Interface changes in a minibinder against ribosomal protein bS20

The target was small ribosomal subunit protein bS20 from Planctomycetota.

Target sequence: MRQDKKRHARNKWRKQRVRLQTRAFSEAVRTKDVKGAEEEFRKLCSILDKVSSTSTMHKNTAARKKSRLAAHLKALRAA

Starting binder, the first template: SEEEKIAIDERIIAILNKILDAIDRISDILEDAIFKADEEEAETIKEMAGKLDKIEDFFDDLGFYFKEELREAKRRAQ

Predicted complex (target, then binder):
Amino acid sequence: MRQDKKRHARNKWRKQRVRLQTRAFSEAVRTKDVKGAEEEFRKLCSILDKVSSTSTMHKNTAARKKSRLAAHLKALRAA
Amino acid sequence: SEEEKIAIDERIIAILNKILDAIDRISDILEDAIFKADEEEAETIKEMAGKLDKIEDFFDDLGFYFKEELREAKRRAQ
């Protein structure tokens, strides 16, 4: 089996993890669950750091996602 | 010719990358919409996001197929 096929499958799995974790964070913020949102954001940042260290996602893209989502956590905390 | 096949494959890959970039932007919009949604709206947005994920995976797989084809075409042209 070719190494490129294995890498492609792994990148798809990593992208799905980012999607699912982002949605978990968004739901926690929507329901005003401050402690839940903090936990989901921590998990999300961990995943983004991991995937941006590979060919799955550019580091600049990961930084923009973190910044955009962090603003929502900050707003939730200030409410 | 092999050169023509290479040029066609490169153009297809460029188009697929533009499509994937647009899908990523729509995904960000859906994610941001969840923050202010009521429960019914949030469920609808999550359903839309799930469908968009499948569309993204389809174009991502198609991109992989053409990248493999491009590699083979370049090998044949040497």

All structures and outcomes here are computed predictions, unverified by measurement.

The design carrying D61N/F64W/R71L/R75Q was predicted to underperform the template in binding. On the binder's second helix, Asn61 reduced a salt bridge with target Lys12 to a hydrogen bond and let go of target His8, while Leu71 lost the bridge to target Asp4. Trp64 packed against the same residues as Phe64, so the missing charge pairs seemed the likelier cause.

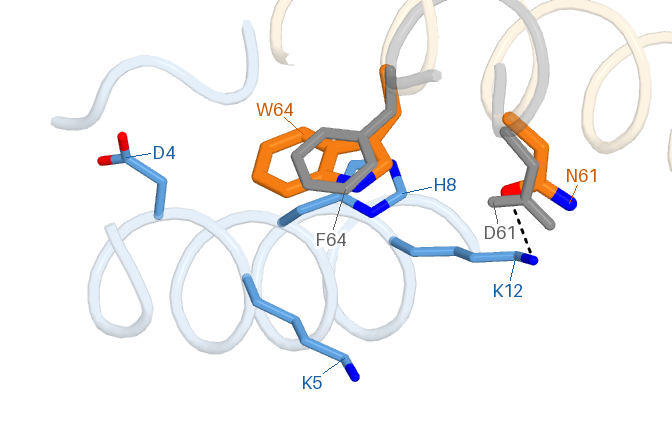
F64W and D61N beside target Asp4, Lys5, His8 and Lys12, with old side chains gray, new ones orange and target residues blue. Only one of the repeated predictions is pictured each time, with dashes for its possible hydrogen bonds; only those that persist from model to model count as bonds in the text.

For D53E/E68M, predicted binding was higher, and this became the template. Glu53 kept the salt bridge to target Arg23 but lost that to Arg19. Binder Glu68 had paired with target Arg2 while lying close to target Asp4; Met68 instead packed against target Met1 and Asp4, plausibly relieving repulsion between acids.

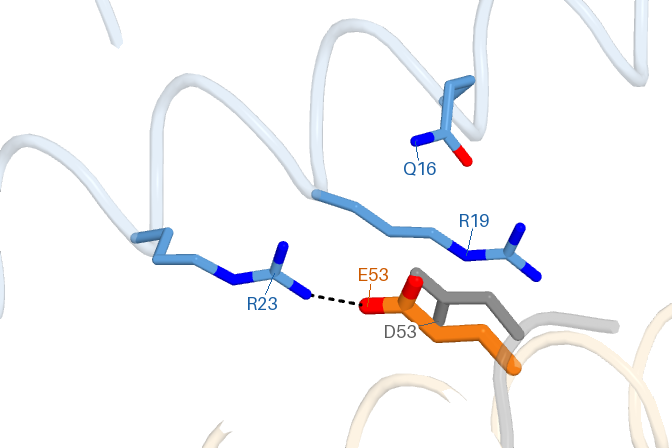
D53E with target Gln16, Arg19 and Arg23.

The outcome of F35V/D38S was a predicted gain in binding, and both changes were kept. On the first helix, Val35 held on to target Ser26, Val29 and His72, giving up the ring's contacts with Phe25 and Leu69. Binder Glu31 switched from target Arg68 to Arg23 and Ser26, while loop residue 38 still only grazed target Arg30. A smaller side chain at 35 may have let the helix settle better.

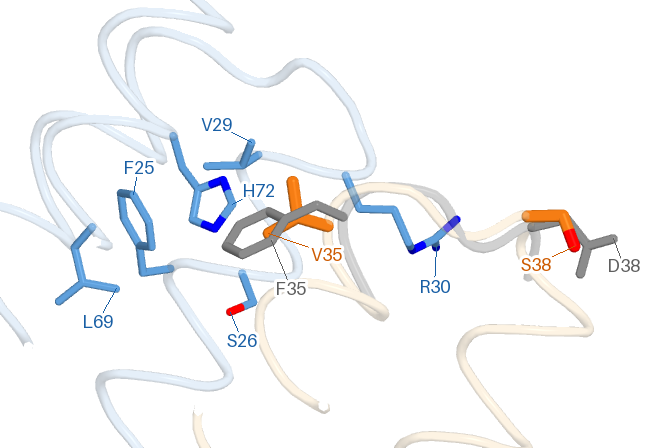
F35V and D38S with target Phe25, Ser26, Val29, Arg30, Leu69 and His72.

Carrying S27Q/E53D, the binder roughly matched the template in modelled binding and was set aside. Asp53 regained its bridge to target Arg19, and Gln27 brushed target Arg19 and Arg23, without evident net benefit.

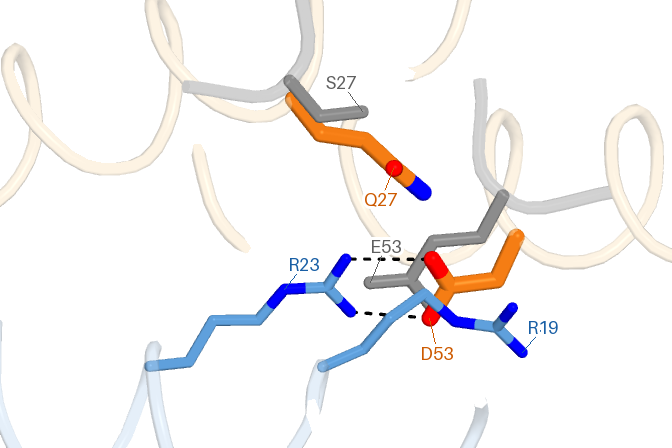
E53D and S27Q with target Arg19 and Arg23.

For D24P/E39R/D57E/D61N, computed binding was far lower. Binder positions 24, 57 and 61 lost their salt bridges to target Lys65, Arg19 and Lys12, respectively, and Arg39 put a positive charge near target Arg30. Shedding so much negative charge probably suited this basic surface poorly.

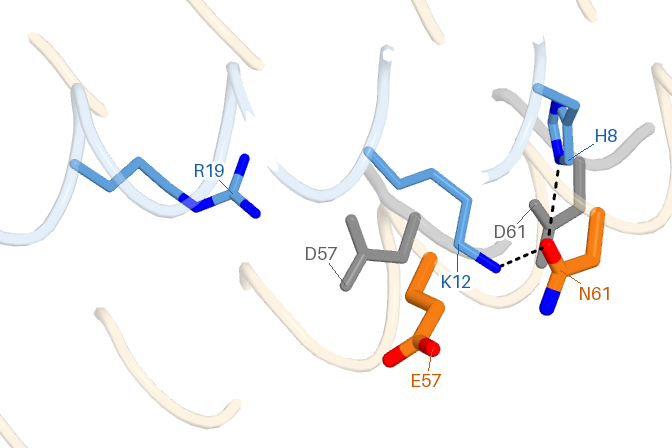
D61N and D57E with target His8, Lys12 and Arg19.

The result of I29T/D61T was a predicted loss of binding. Thr61 only skimmed target His8 and Lys12, where Asp61 had made a hydrogen bond and a salt bridge. Binder Ile29 had scarcely met the target, though threonine there might have weakened the helix.

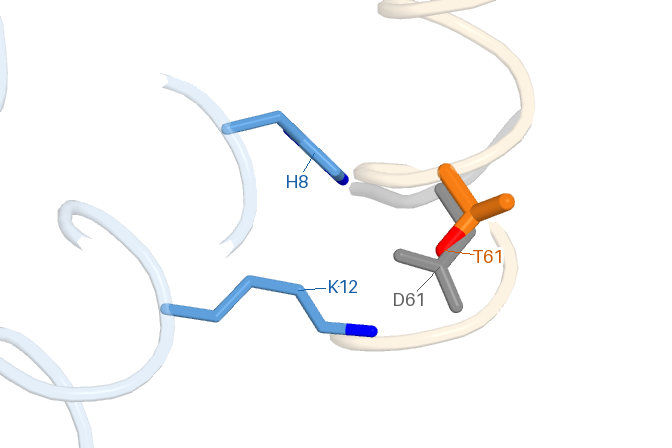
D61T with target His8 and Lys12.

The design with D32W/V35Y was predicted to fall far short of the template. Trp32 still lay against target His72 but lost the hydrogen bond to it and the bridge to target Arg68. Of Val35's partners, Tyr35 retained only target Val29. Neighbouring large rings may have crowded this patch, compounding the lost charge.

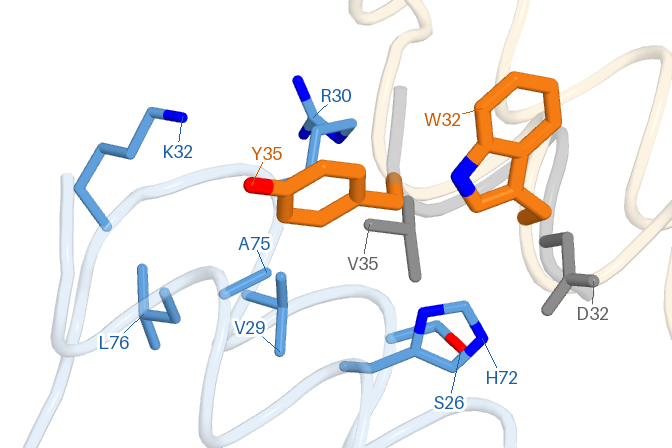
V35Y and D32W with target Ser26, Val29, Arg30 and His72.

For D28V/A42Q/F64E/M68R, expected binding was far lower. The binder could not be placed reliably, so its new contacts were unknown. In the template, Asp28 had bridged target Lys65 and Arg68, Ala42 had rested on target Arg30, and Phe64 and Met68 had covered the target's N-terminal end, so support may have failed in several places.

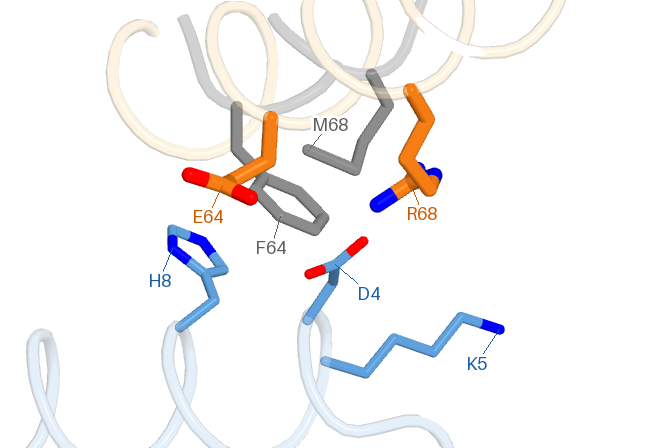
F64E and M68R with target Asp4, Lys5 and His8.

The outcome of D24P/A37N was no real change in predicted binding, and the template stayed. Pro24 lost the bridge to target Lys65, while Asn37, like the alanine, hardly reached target Arg30. Proline usually disrupts helices, yet its tolerance here suggested that Asp24 was dispensable.

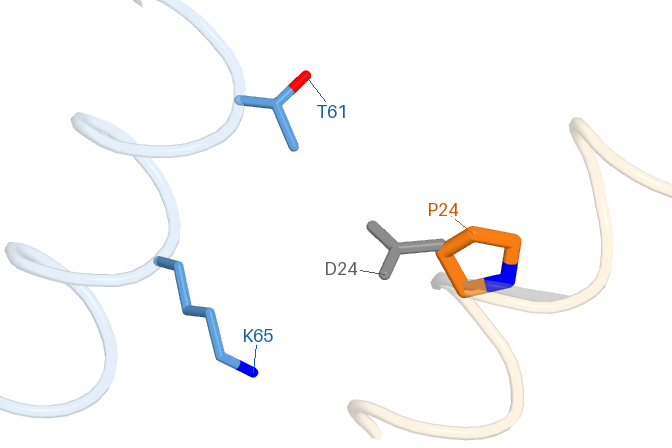
D24P with target Thr61 and Lys65.

With E2D/A7V/E53D/G63K, the binder about equalled the template in computed binding and was not adopted. Binder positions 2, 7 and 63 had no lasting target contact before or after. Asp53 again added a bridge to target Arg19, with no apparent reward.

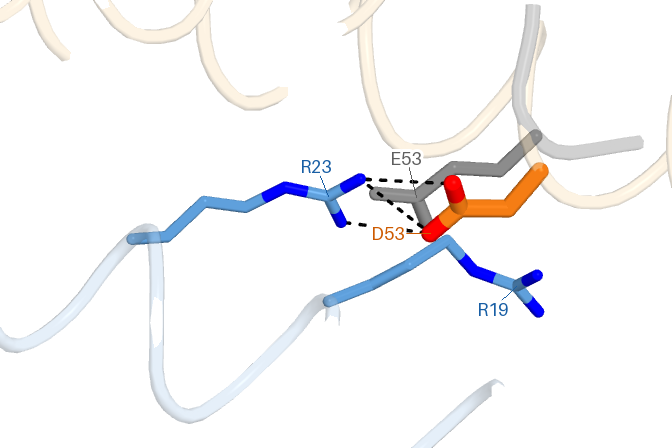
E53D with target Arg19 and Arg23.

For D32Q/K46Y, predicted binding was much lower. Gln32 merely leaned on target Arg68, losing that salt bridge and the hydrogen bond to target His72. Tyr46 offered target Glu27 a hydrogen bond in place of lysine's charge pair. Neutral contacts seemed poor substitutes, though either change could have dominated.

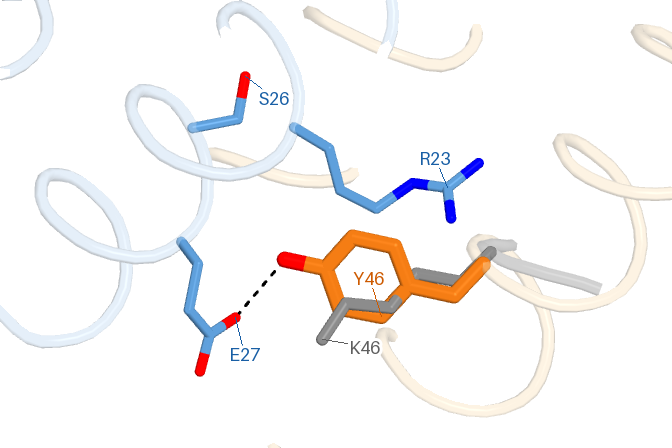
K46Y with target Arg23, Ser26 and Glu27.

The result of D28E/E53D was essentially unchanged modelled binding, leaving the template in place. The longer Glu28 kept target Lys65 and Arg68 and also reached Arg64, while Asp53 bridged target Arg19. Extra salt bridges may have earned little because exposed charges must shed water to pair.

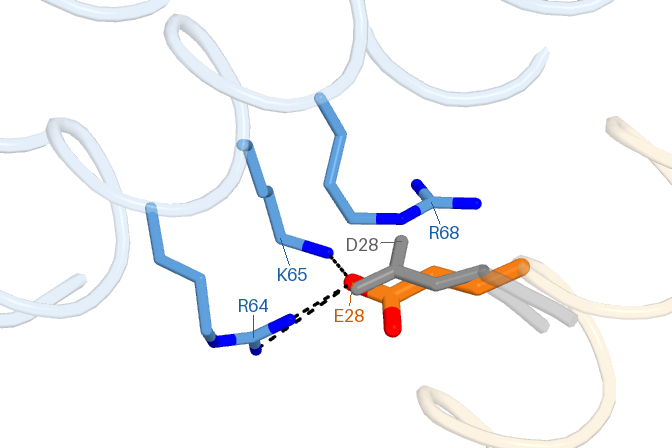
D28E with target Arg64, Lys65 and Arg68.

The binder carrying V35S/S38Y was predicted to bind far less well than the template. It docked differently, with Ser35 against target His8, away from Val35's site on target Ser26, Val29 and His72, and Tyr38 found no stable partner. A nonpolar residue at 35 may have helped hold the helices in register.

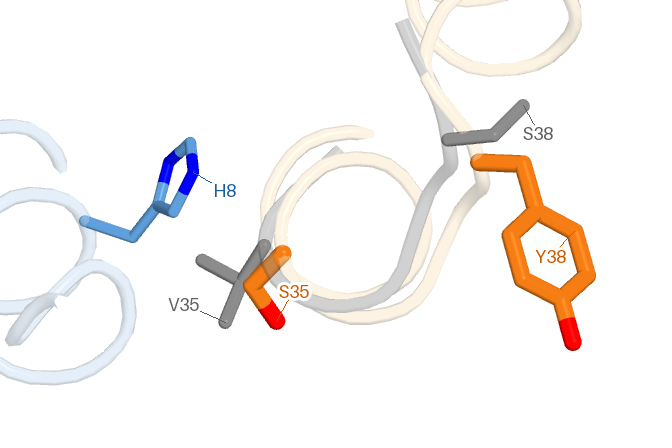
V35S and S38Y with target His8, the old binder laid onto the new pose.

For I26Q/S27Q/E53D/D57S, predicted binding was higher, making this the template. Gln27 packed against target Arg19 and hydrogen-bonded to Arg23, where serine had made no lasting contact. Asp53 held target Arg23 and gained Gln16. Ser57 traded a bridge to target Arg19 for a hydrogen bond to Lys12, and that arginine paired with binder Asp24 and Glu31. Since S27Q/E53D alone had been neutral, D57S or the noncontacting I26Q was apparently needed.

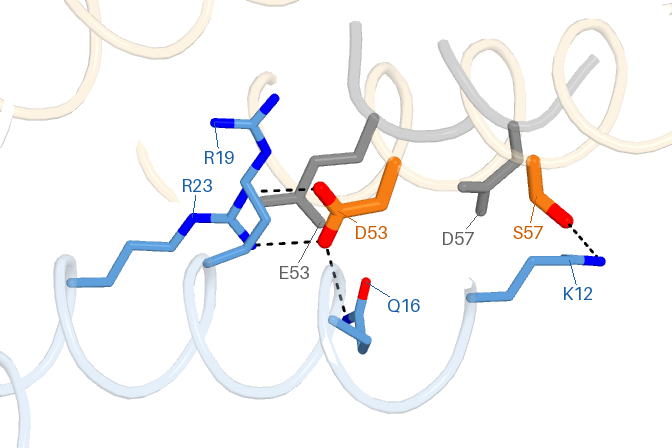
E53D and D57S with target Lys12, Gln16, Arg19 and Arg23.

The outcome of Q27I/I34M/D61N/R71N was a computed loss of binding. Met34 extended its packing to target Glu27, but Ile27 could not hydrogen-bond to target Arg23, and Asn61 and Asn71 lost the bridges to target Lys12 and Asp4. The added packing presumably failed to cover the polar losses.

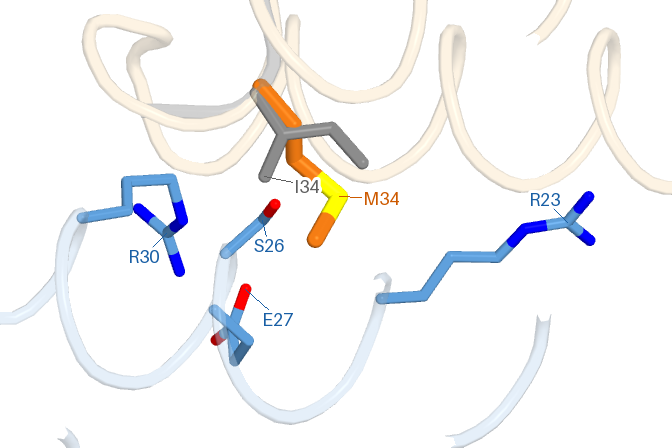
I34M with target Arg23, Ser26, Glu27 and Arg30.

The design bearing I34K/A37E/D53N/F64E trailed the template by a wide margin in predicted binding. Lys34 set a positive charge beside target Arg23, where isoleucine had packed, and Asn53 gave up the bridge to that same arginine. Glu64 kept only target His8 of the ring's partners. Repulsion and lost packing probably both contributed.

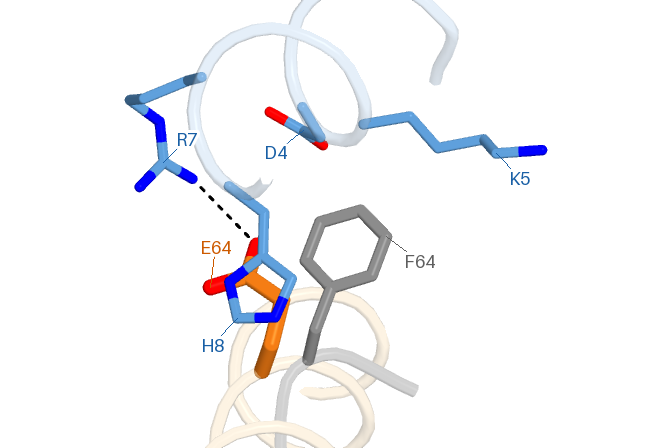
F64E with target Asp4, Lys5, Arg7 and His8.

For Q27W/S38V/D60E/D61H, modelled binding was far lower. No trustworthy placement emerged, so new contacts could not explain it. Gln27 had fitted against target Arg19 and Arg23, where tryptophan may have been too large, and Asp60 and Asp61 had paired with target Lys15 and Lys12.

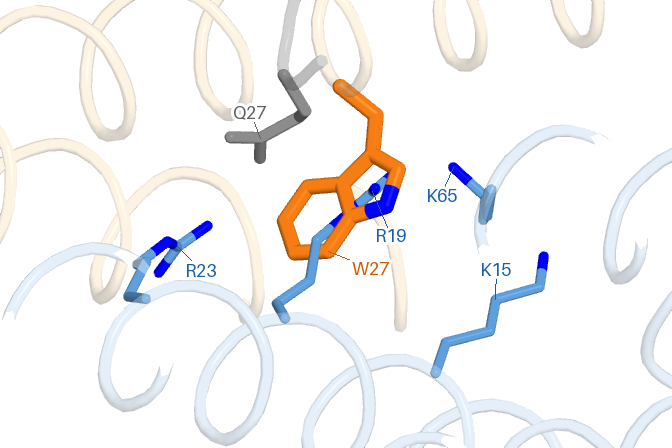
Q27W with target Lys15, Arg19, Arg23 and Lys65, the variant laid onto the earlier design's pose.

The result of A37L/D53E was a predicted loss of binding. Leu37 gained a backbone hydrogen bond to target Arg30. Glu53 kept target Arg23 but exchanged the bond to Gln16 for packing against Arg19, and binder Gln27 lost its bond to target Arg23. Glutamate had been acceptable earlier, so any penalty from it probably depended on its altered neighbours.

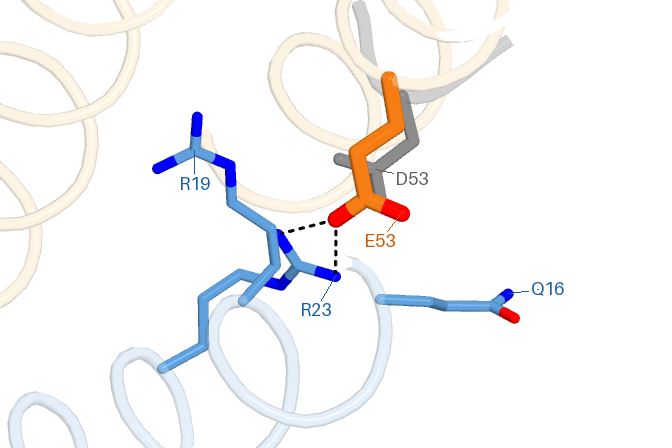
D53E with target Gln16, Arg19 and Arg23.

The best design carried I26Q/S27Q/F35V/D38S/D57S/E68M, with position 53 back at aspartate. Its interface was modelled with confidence, and it was predicted to bind far better than the start.

Final sequence: SEEEKIAIDERIIAILNKILDAIDRQQDILEDAIVKASEEEAETIKEMAGKLDKIESFFDDLGFYFKMELREAKRRAQ

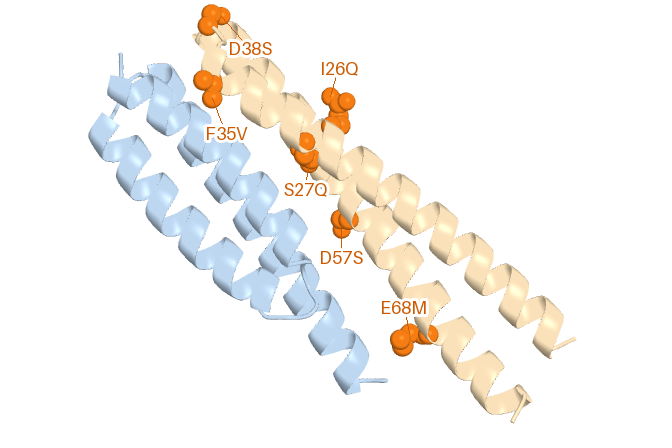
The final complex, with the target pale blue, the binder pale orange and side chains that differ from the start as orange spheres.

Overall, the predictions favored acidic helices laid along the target's basic face. On the binder's first helix, that meant an acid at 28 for target Lys65 and Arg68, Glu31 for target Arg19 and Arg68, and Asp32 for target Arg68 and His72. Among these sat a polar Gln27 and a nonpolar Ile34 by target Arg23, and a compact, nonpolar Val35 against target Ser26, Val29 and His72.

On the second helix, they favored an acid at 53 for target Arg23, a small polar Ser57, and Glu56, Asp60 and Asp61 for target Arg19, Lys15 and Lys12. Binder Lys46 and Arg71 answered target Glu27 and Asp4, while Phe64 and Met68 covered the target's N-terminal end.

Designs fared worse in the predictions whenever they replaced binder Asp32 or Asp61, put a charge at 34 or 64, or placed serine or tyrosine at 35, although none of these changes was tested alone. Preserving the main charge pairs and nonpolar contacts appeared to matter more than adding salt bridges.